User: The target is 3-hydroxyacyl-CoA dehydrogenase from Kytococcus, possibly just one domain, and the binder is a nanobody.

Target sequence: MRAQQGAAEIGFFDRQPTSTADLSPALPWAAHLSRSIIEVMEGSRDPQQLTRWVAPDILTRLARRNALSRRFGTATGATGVRTVRACHVRDGIVEVTAVVVIRNQVRALALRLEGLDGRWLLTVLEVG

Starting nanobody: EVQLVESGGGLVQAGGSLRLSCVASGITLSDHPMAWYRQPPGNERDWVATIFLKYPDYADSVKGRFTVSRDNAKNTLYLQMNSLEPEDTATYYCWDMDRNIWGQGTLVTVSS

This is the structural model for those sequences.
């Protein structure tokens, strides 16, 4: 009887919620994640670096945007996070708004972070 | 035991340089986002620099003067601080952002 790997791996498919108390402080984490996201979007950061912290559907969207920016964007411009605001909606769930600049264009990000498997995971990303 | 230990702080004259080290034990630093923060006397901790894998980022106040780097073989995060100013006086902390582990800090004092 193989009792070891198959049964122990059920967690791959059933993510476990993590309480806010067991996670890094959300606001500084959200600020750094937002910067990483806009660097991916403007083409200067490899989207695969975010695999652990970004839901797969969002990572796919970022990878497509990254590929377009690398292919068609050669000019550089200011890229950075200007402000970040976080709202703890409930235990393990934070909604974040950020004002960012991407290649000199001011944009808004809306993020949802959920505590899953011991990490803040980005589960919603909207770019204005 | 899991620890981050900063060292390399001290007293330096304005315009001088220091290199801070953050040595990890009980965990490996490779592939984890790491940051440097500083707490000036009587103030809150301020972000200084982050390294996400091999991509560094810096606060505007230190860009061009500070360099963050990582040596995976020595399990050590570095902060090279050049052209130091009195406003850089603070206790400097390293942070393993994923695991939420902070070091105890190392004091940097920059005199005019």
């Amino acid at each position: 009887m193989r009792a070891q790997q198959g049964a122990a791996e059920i967690g791959f498919f059933d993510r476990q919620p993590t309480s806010t108390a067991d996670l890094s402080p959300a606001l500084p984490w959200a600020a750094h994640l937002s910067r990483s996201i806009i660097e991916v979007m403007e083409g200067s950061r490899d989207p695969q670096q975010l695999t652990r912290w970004v839901a797969p559907d969002i990572l796919t969207r970022l990878a497509r945007r990254n590929a377009l920016s690398r292919r068609f964007g050669t000019a550089t411009g200011a890229t950075g996070v200007r402000t970040v605001r976080a709202c703890h909606v409930r235990d393990g769930i934070v909604e974040v708004t950020a004002v960012v600049v991407i290649r000199n264009q001011v944009r808004a990000l809306a993020l949802r972070l959920e505590g899953l498997d011991g990490r803040w995971l980005l589960t919603v990303l909207e770019v204005g | 035991e899991v620890q981050l230990v900063e060292s390399g702080g001290g007293l330096v004259q304005a315009g001088g340089s220091l290199r801070l080290s953050c040595v990890a034990s009980g965990i490996t630093l490779s592939d984890h986002p790491m940051a440097w923060y500083r707490q000036p006397p009587g103030n809150e901790r301020d972000w200084v620099a982050t390294i996400f894998l091999k991509y560094p980022d810096y606060a505007d106040s230190v860009k061009g003067r500070f360099t963050v780097s990582r040596d995976n073989a020595k399990n050590t995060l570095y902060l090279q601080m050049n052209s130091l100013e009195p406003e850089d006086t603070a206790t400097y902390y390293c942070w393993d952002m994923d695991r939420n582990i902070w070091g105890q800090g190392t004091l940097v004092t920059v005199s005019s």

How does the starting design sit?

Reply: All structures and outcomes here are computed, with no experimental measurement behind them. Numbering is sequential along each chain, not an antibody scheme.

The nanobody covers a mostly helical patch. In CDR1, Pro33 rests on target Trp29 and Trp53. In CDR2, Phe52 lies against target Ser36, Arg45, Leu50 and Trp53, while Asp57 forms a salt bridge with target Arg35. CDR3 reaches target Ser24, Pro25, Pro28, Trp29, His32 and Trp53.

User: Beginning from that working design, what does T50V/F52Y/D98S do to the nanobody?

Reply: It underperforms in silico, with no reliable pose. Val50 removes a hydroxyl beside target His32, Tyr52 adds one to a well-packed ring, and Ser98 shortens a side chain that hydrogen-bonds to target Trp53. Any of these could be responsible.

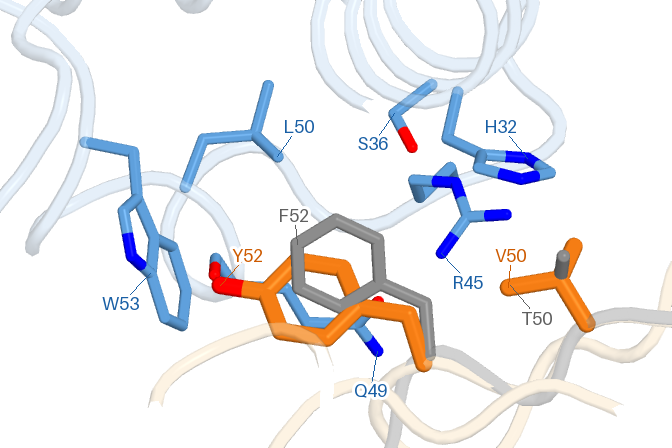
F52Y and T50V overlaid on the earlier pose near target His32 and Trp53, with old side chains gray, new ones orange and target residues blue. The close-ups each come from a single predicted structure, whose polar contacts are dashed; the text follows the consensus of the predictions, so the two can differ.

User: What about F52A/L53F/D57E?

Reply: This also underperforms, and its placement is uncertain. Ala52 gives up the ring, Phe53 enlarges the side chain against target Gln49, and Glu57 lengthens the partner of target Arg35. Losing the ring is a plausible cause, but it is not isolated.

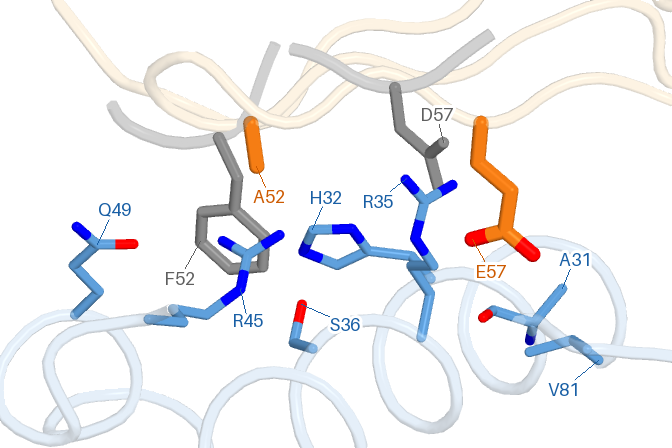
F52A and D57E with target His32, Arg35 and Arg45.

User: And L53D/D98E?

Reply: The pair underperforms the working design. Asp53 puts a charge where leucine meets target Gln49, and Glu98 extends the acid beside target Trp53. Without a dependable pose, their effects cannot be separated.

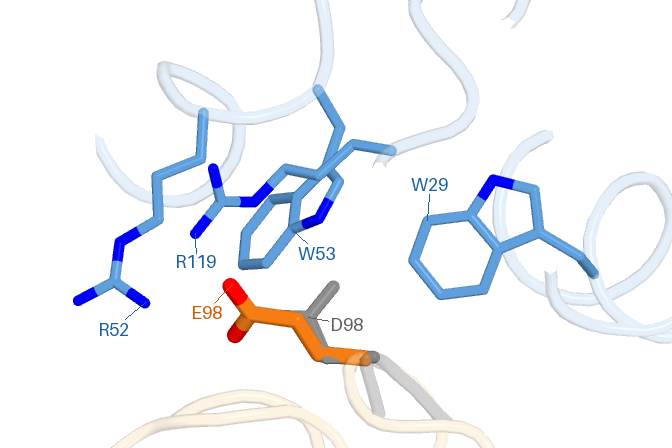
D98E overlaid on the earlier pose near target Trp53 and Arg119.

User: How does P33K/F52L/D57N fare?

Reply: It underperforms, and no convincing complex emerges. A flexible, charged lysine may suit the target's tryptophans less than compact Pro33 does. Leu52 also loses aromatic surface, and neutral Asn57 cannot keep the salt bridge to target Arg35.

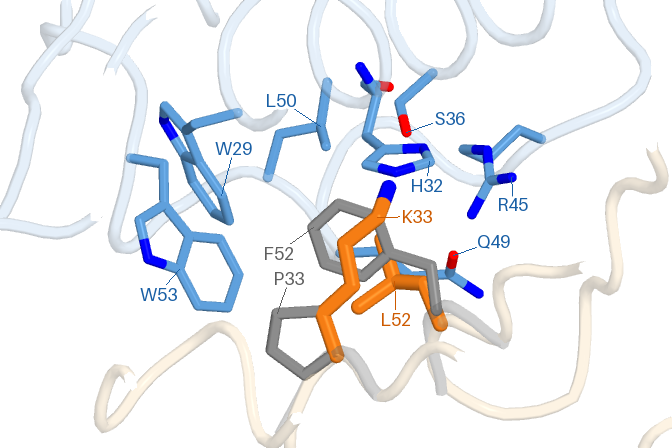
F52L and P33K overlaid on the earlier pose near target Trp29 and Trp53.

User: Next, L53I/W95Y?

Reply: Conservative as they look, together they underperform in silico. Ile53 moves a branch toward the backbone, and Tyr95 offers a smaller ring to target Pro25 and Pro28. The pose is too uncertain to show which matters.

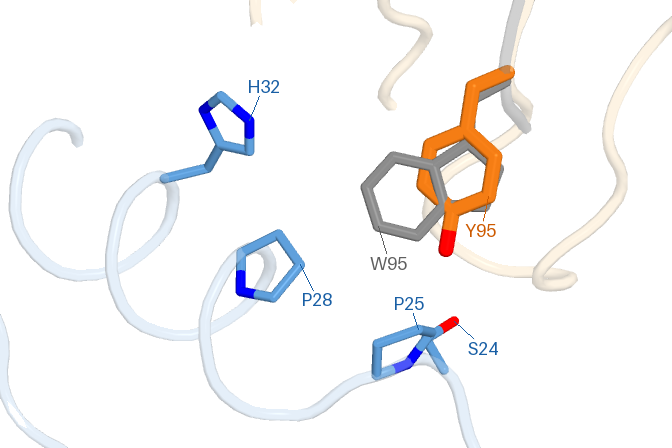
W95Y overlaid on the earlier pose near target Pro25 and Pro28.

User: What does F52N do alone?

Reply: It underperforms, leaving no trustworthy pose. This step isolates binder position 52, and suggests that a small polar amide cannot replace a hydrophobic ring against target Leu50 and Trp53.

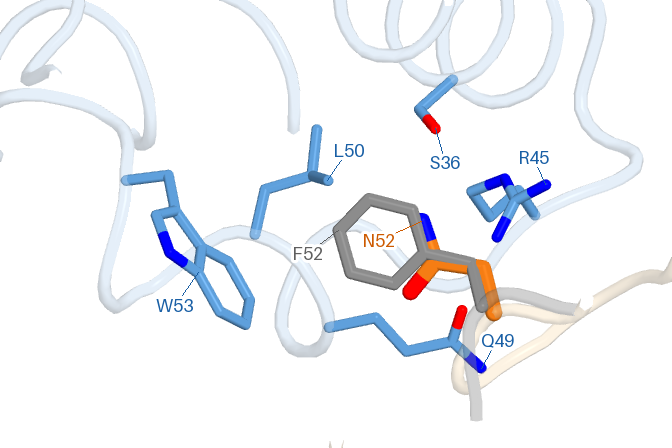
F52N overlaid on the earlier pose near target Leu50 and Trp53.

User: And D31R/N100G?

Reply: The variant underperforms and has no settled placement. Binder Asp31 only grazes target Arg52 and Trp53, but reversing its charge could repel that arginine. Gly100 removes the side chain resting on target Ser24.

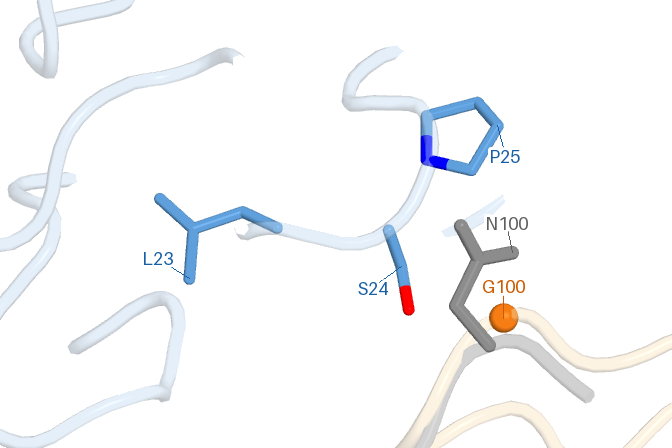
N100G overlaid on the earlier pose near target Ser24 and Pro25.

User: What happens with F52Y/Y55W?

Reply: These larger aromatics underperform in silico. Tyr52 adds a hydroxyl, and Trp55 replaces the tyrosine lying against target Arg45 and Gln49. With no reliable pose, the cause stays open.

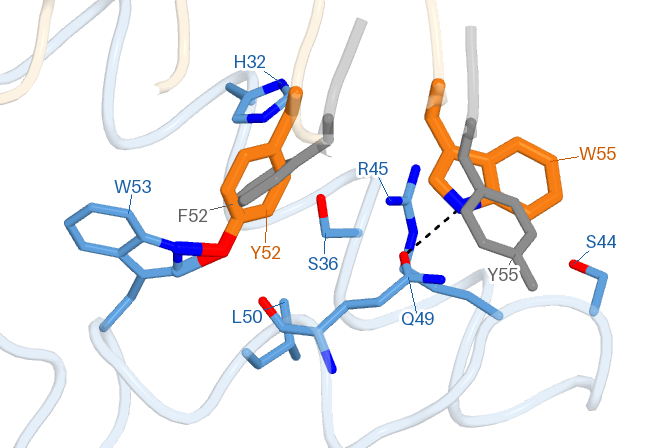
F52Y and Y55W with target Arg45, Gln49 and Trp53.

User: How about H32W/D57E?

Reply: It underperforms too, again without a clear pose. Binder His32 only brushes target Arg52, and tryptophan needs more room. Glu57 keeps the charge that attracts target Arg35, but its extra reach might bring it nearer target Glu39.

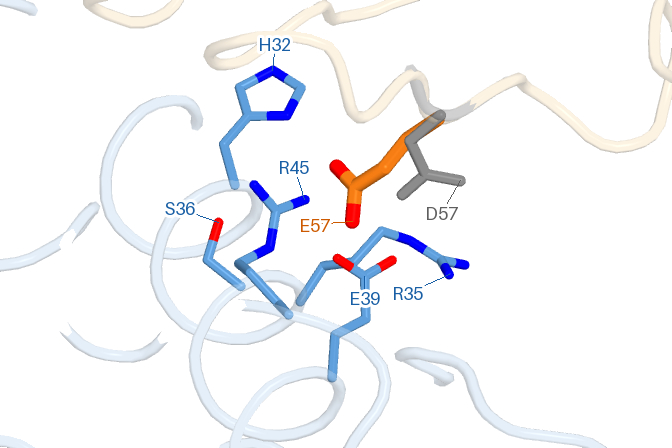
D57E overlaid on the earlier pose near target Arg35 and Glu39.

User: And T50N/N100I?

Reply: This step underperforms, so the starting nanobody remains the working design. Asn50 reshapes the contact with target His32, and Ile100 puts a hydrocarbon beside polar target Ser24. No dependable pose shows how either fits.

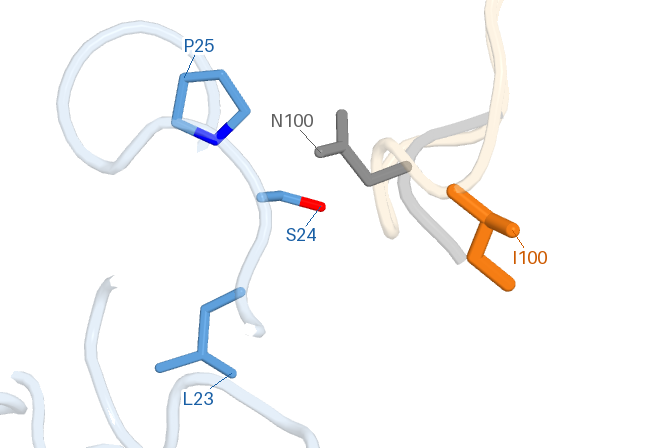
N100I overlaid on the earlier pose near target Ser24 and Pro25.

User: What does L53G do?

Reply: It outperforms the working design in silico and is carried forward. Gly53 hardly reaches target Gln49, but hydrogen bonds appear nearby: binder His32 to target Arg52, the Phe52 backbone to target Arg45, and Tyr55 to the backbone of target Asp46. Binder Asp57 and Lys63 also escape the like charges of target Glu39 and Arg35, respectively. The leucine contact seems dispensable, and removing it may let the loop settle differently.

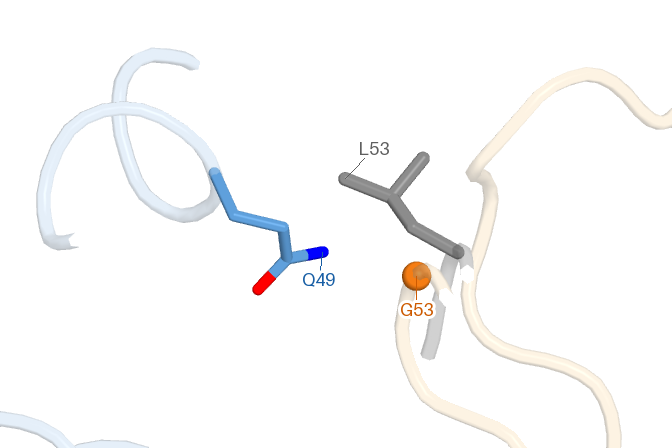
L53G beside target Gln49.

User: From there, G53S/D98L?

Reply: It underperforms by a wide margin, with no credible pose. Ser53 restricts the backbone more than glycine does, and Leu98 cannot make the side-chain hydrogen bond to target Trp53. Either could contribute.

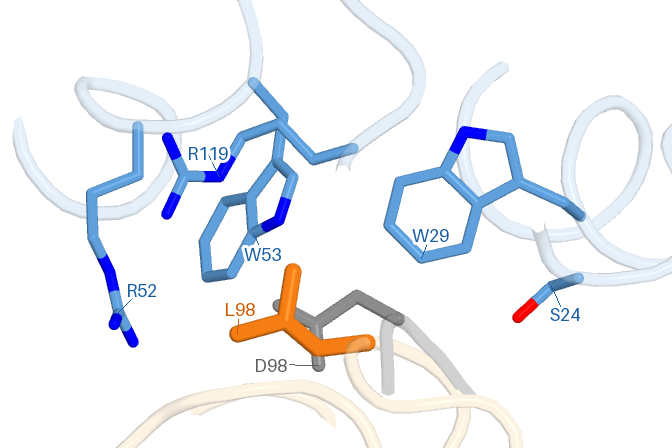
D98L overlaid on the earlier pose near target Trp29, Trp53 and Arg119.

User: What about D31N/F52I/D57S?

Reply: This heavily underperforms, and its placement is unresolved. Asn31 neutralizes a peripheral acid, Ile52 replaces a ring that now also meets target Trp29, and Ser57 gives up the salt bridge to target Arg35. The latter two look costlier, though neither is isolated.

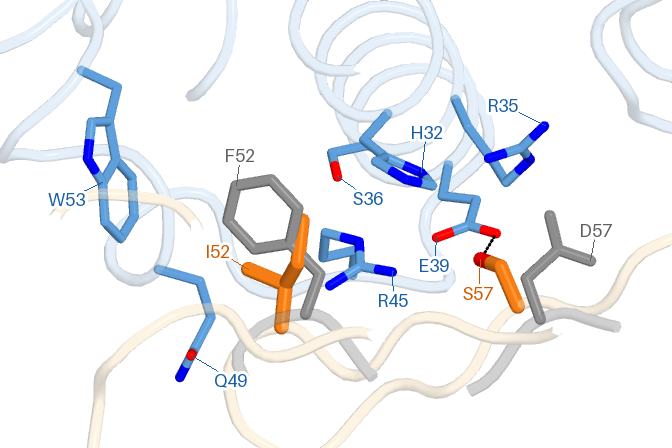
F52I and D57S with target Arg35, Arg45 and Trp53.

User: And Y55T/M97Y?

Reply: The pair greatly underperforms, with no reliable complex. Thr55 is probably too short to keep tyrosine's hydrogen bond to the target Asp46 backbone. Tyr97 puts a rigid ring where flexible methionine fits against target Trp29 and His32.

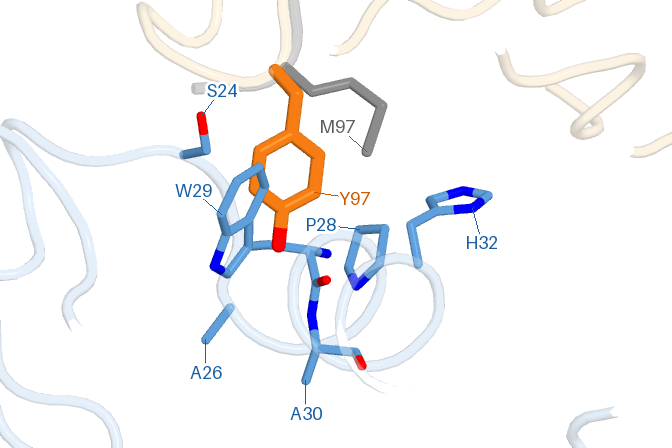
M97Y overlaid on the earlier pose near target Trp29 and His32.

User: How does F52Y fare by itself?

Reply: It underperforms in silico. Tyr52 hydrogen-bonds to the backbone of target His32 and contacts that residue and target Trp53, but loses phenylalanine's contacts with target Trp29, Ser36, Arg45 and Leu50. The hydrogen bonds to target Arg45, Asp46 and Arg52 disappear as well. Satisfying the hydroxyl apparently pulls the ring out of a better position.

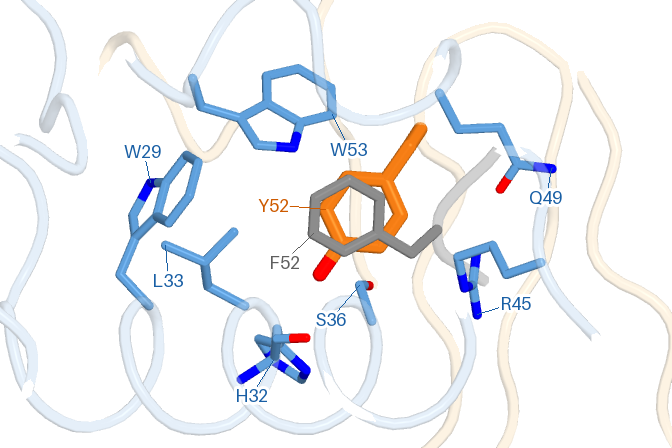
F52Y among target Trp29, His32, Arg45 and Trp53.

User: What about G53F/Y55H/D98E?

Reply: The trio outperforms in silico and becomes the working design. Phe53 restores packing on target Gln49. His55 lies against target Glu39 and Arg45, giving up tyrosine's bond to target Asp46. Glu98 keeps the hydrogen bond to target Trp53, touches target Trp29 and reaches target Arg119 for a new salt bridge. Hydrogen bonds to target His32 and Arg52 are lost elsewhere.

The salt bridge is an appealing explanation, but Phe53 and Glu98 each appeared in an earlier losing combination, so no one substitution earns the credit.

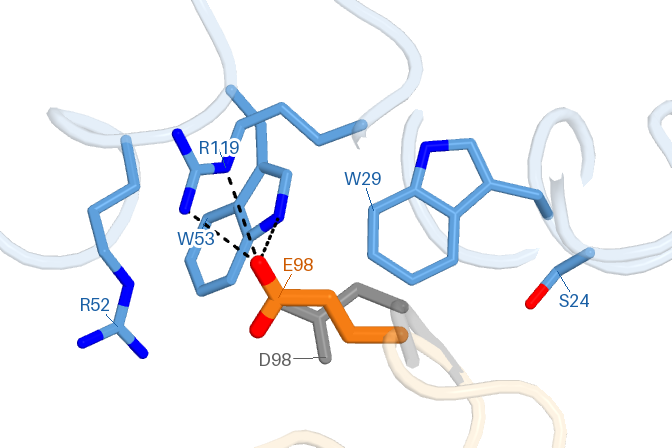
D98E with target Trp29, Trp53 and Arg119.

User: Next, P33G/F53L?

Reply: It underperforms badly and yields no trustworthy pose. Gly33 removes the rigid ring against target Trp29, His32 and Trp53, perhaps loosening CDR1. Leu53 returns to the starting residue beside target Gln49, which may also cost something.

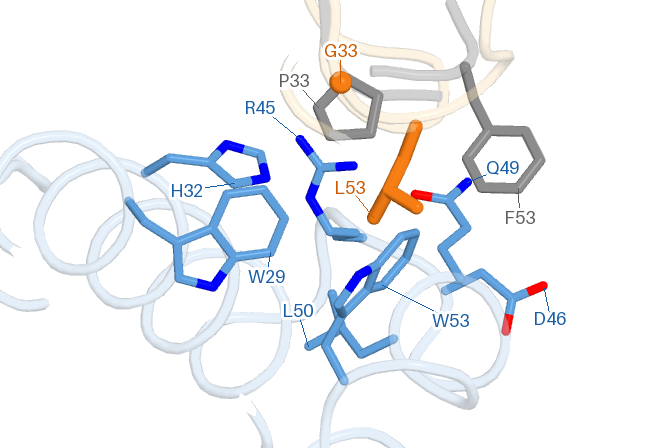
P33G and F53L overlaid on the earlier pose near target Trp29, Gln49 and Trp53.

User: And T50H/F53H?

Reply: This underperforms by a large margin. Where Thr50 only skims target His32, His50 hydrogen-bonds to it and also meets target Arg35, while His53 stays on target Gln49. Binder Phe52 loses touch with target Gln49, and His55 with target Glu39. These modest changes do not explain so large a drop.

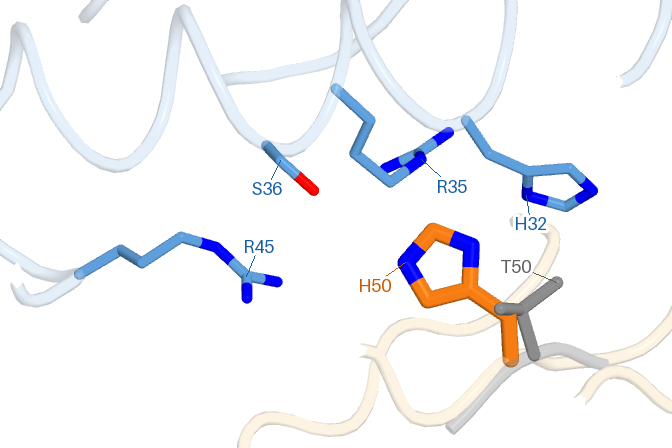
T50H beside target His32 and Arg35.

User: What does F52W/N100H do?

Reply: It outperforms the working design in silico and is kept. Trp52 retains target His32 and Trp53, leaves Gln49, adds Trp29, Leu33, Ser36 and Leu50, and makes a backbone hydrogen bond to Arg45. His100 extends from target Ser24 to Pro25. Binder Tyr37 and Thr50 gain hydrogen bonds to target His32, which Trp47 now touches in place of Pro33. The indole plausibly fills the hydrophobic site better, though His100 may share the credit.

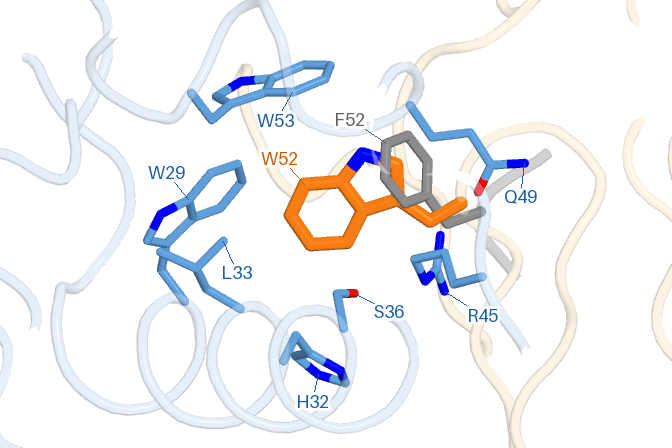
F52W among target Trp29, Leu33, Leu50 and Trp53.

User: Which design is best overall?

Reply: That one, which carries F52W/L53F/Y55H/D98E/N100H. It far outperforms the start in silico, with a confidently predicted interface.

Final nanobody: EVQLVESGGGLVQAGGSLRLSCVASGITLSDHPMAWYRQPPGNERDWVATIWFKHPDYADSVKGRFTVSRDNAKNTLYLQMNSLEPEDTATYYCWDMERHIWGQGTLVTVSS

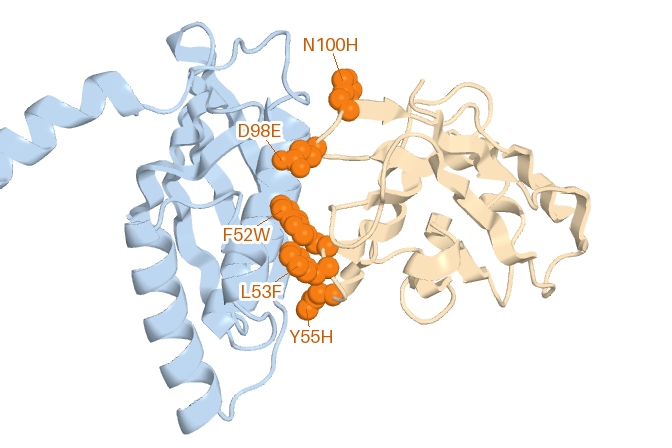
The final complex, with the target pale blue, the binder pale orange and side chains that differ from the start as orange spheres.

User: So what does this target want from a binder?

Reply: The predictions favor a large hydrophobic aromatic at binder position 52, reaching target Trp29, Leu33, Leu50 and Trp53. Asparagine and tyrosine each do worse there than phenylalanine. Around it, the best design keeps Pro33 and Met97 on target Trp29, Trp95 on target Pro28, and Thr50 and framework Tyr37 hydrogen-bonded to target His32.

At the edges, the predictions favor acids facing arginines. Binder Glu98 pairs with target Arg119, and Asp57 now pairs with target Arg45 while touching Arg35, despite nearby Glu39. Binder histidines 55 and 100 supply polar rings against target Arg45 and Ser24, respectively. Binder position 53 seems context-dependent, with glycine and phenylalanine each appearing in an improvement.

Avoid shrinking binder position 52 or giving it a hydroxyl, and be wary of removing Pro33 or either acid, though those three warnings rest on combined substitutions. A new hydrogen bond may not repay the packing it displaces.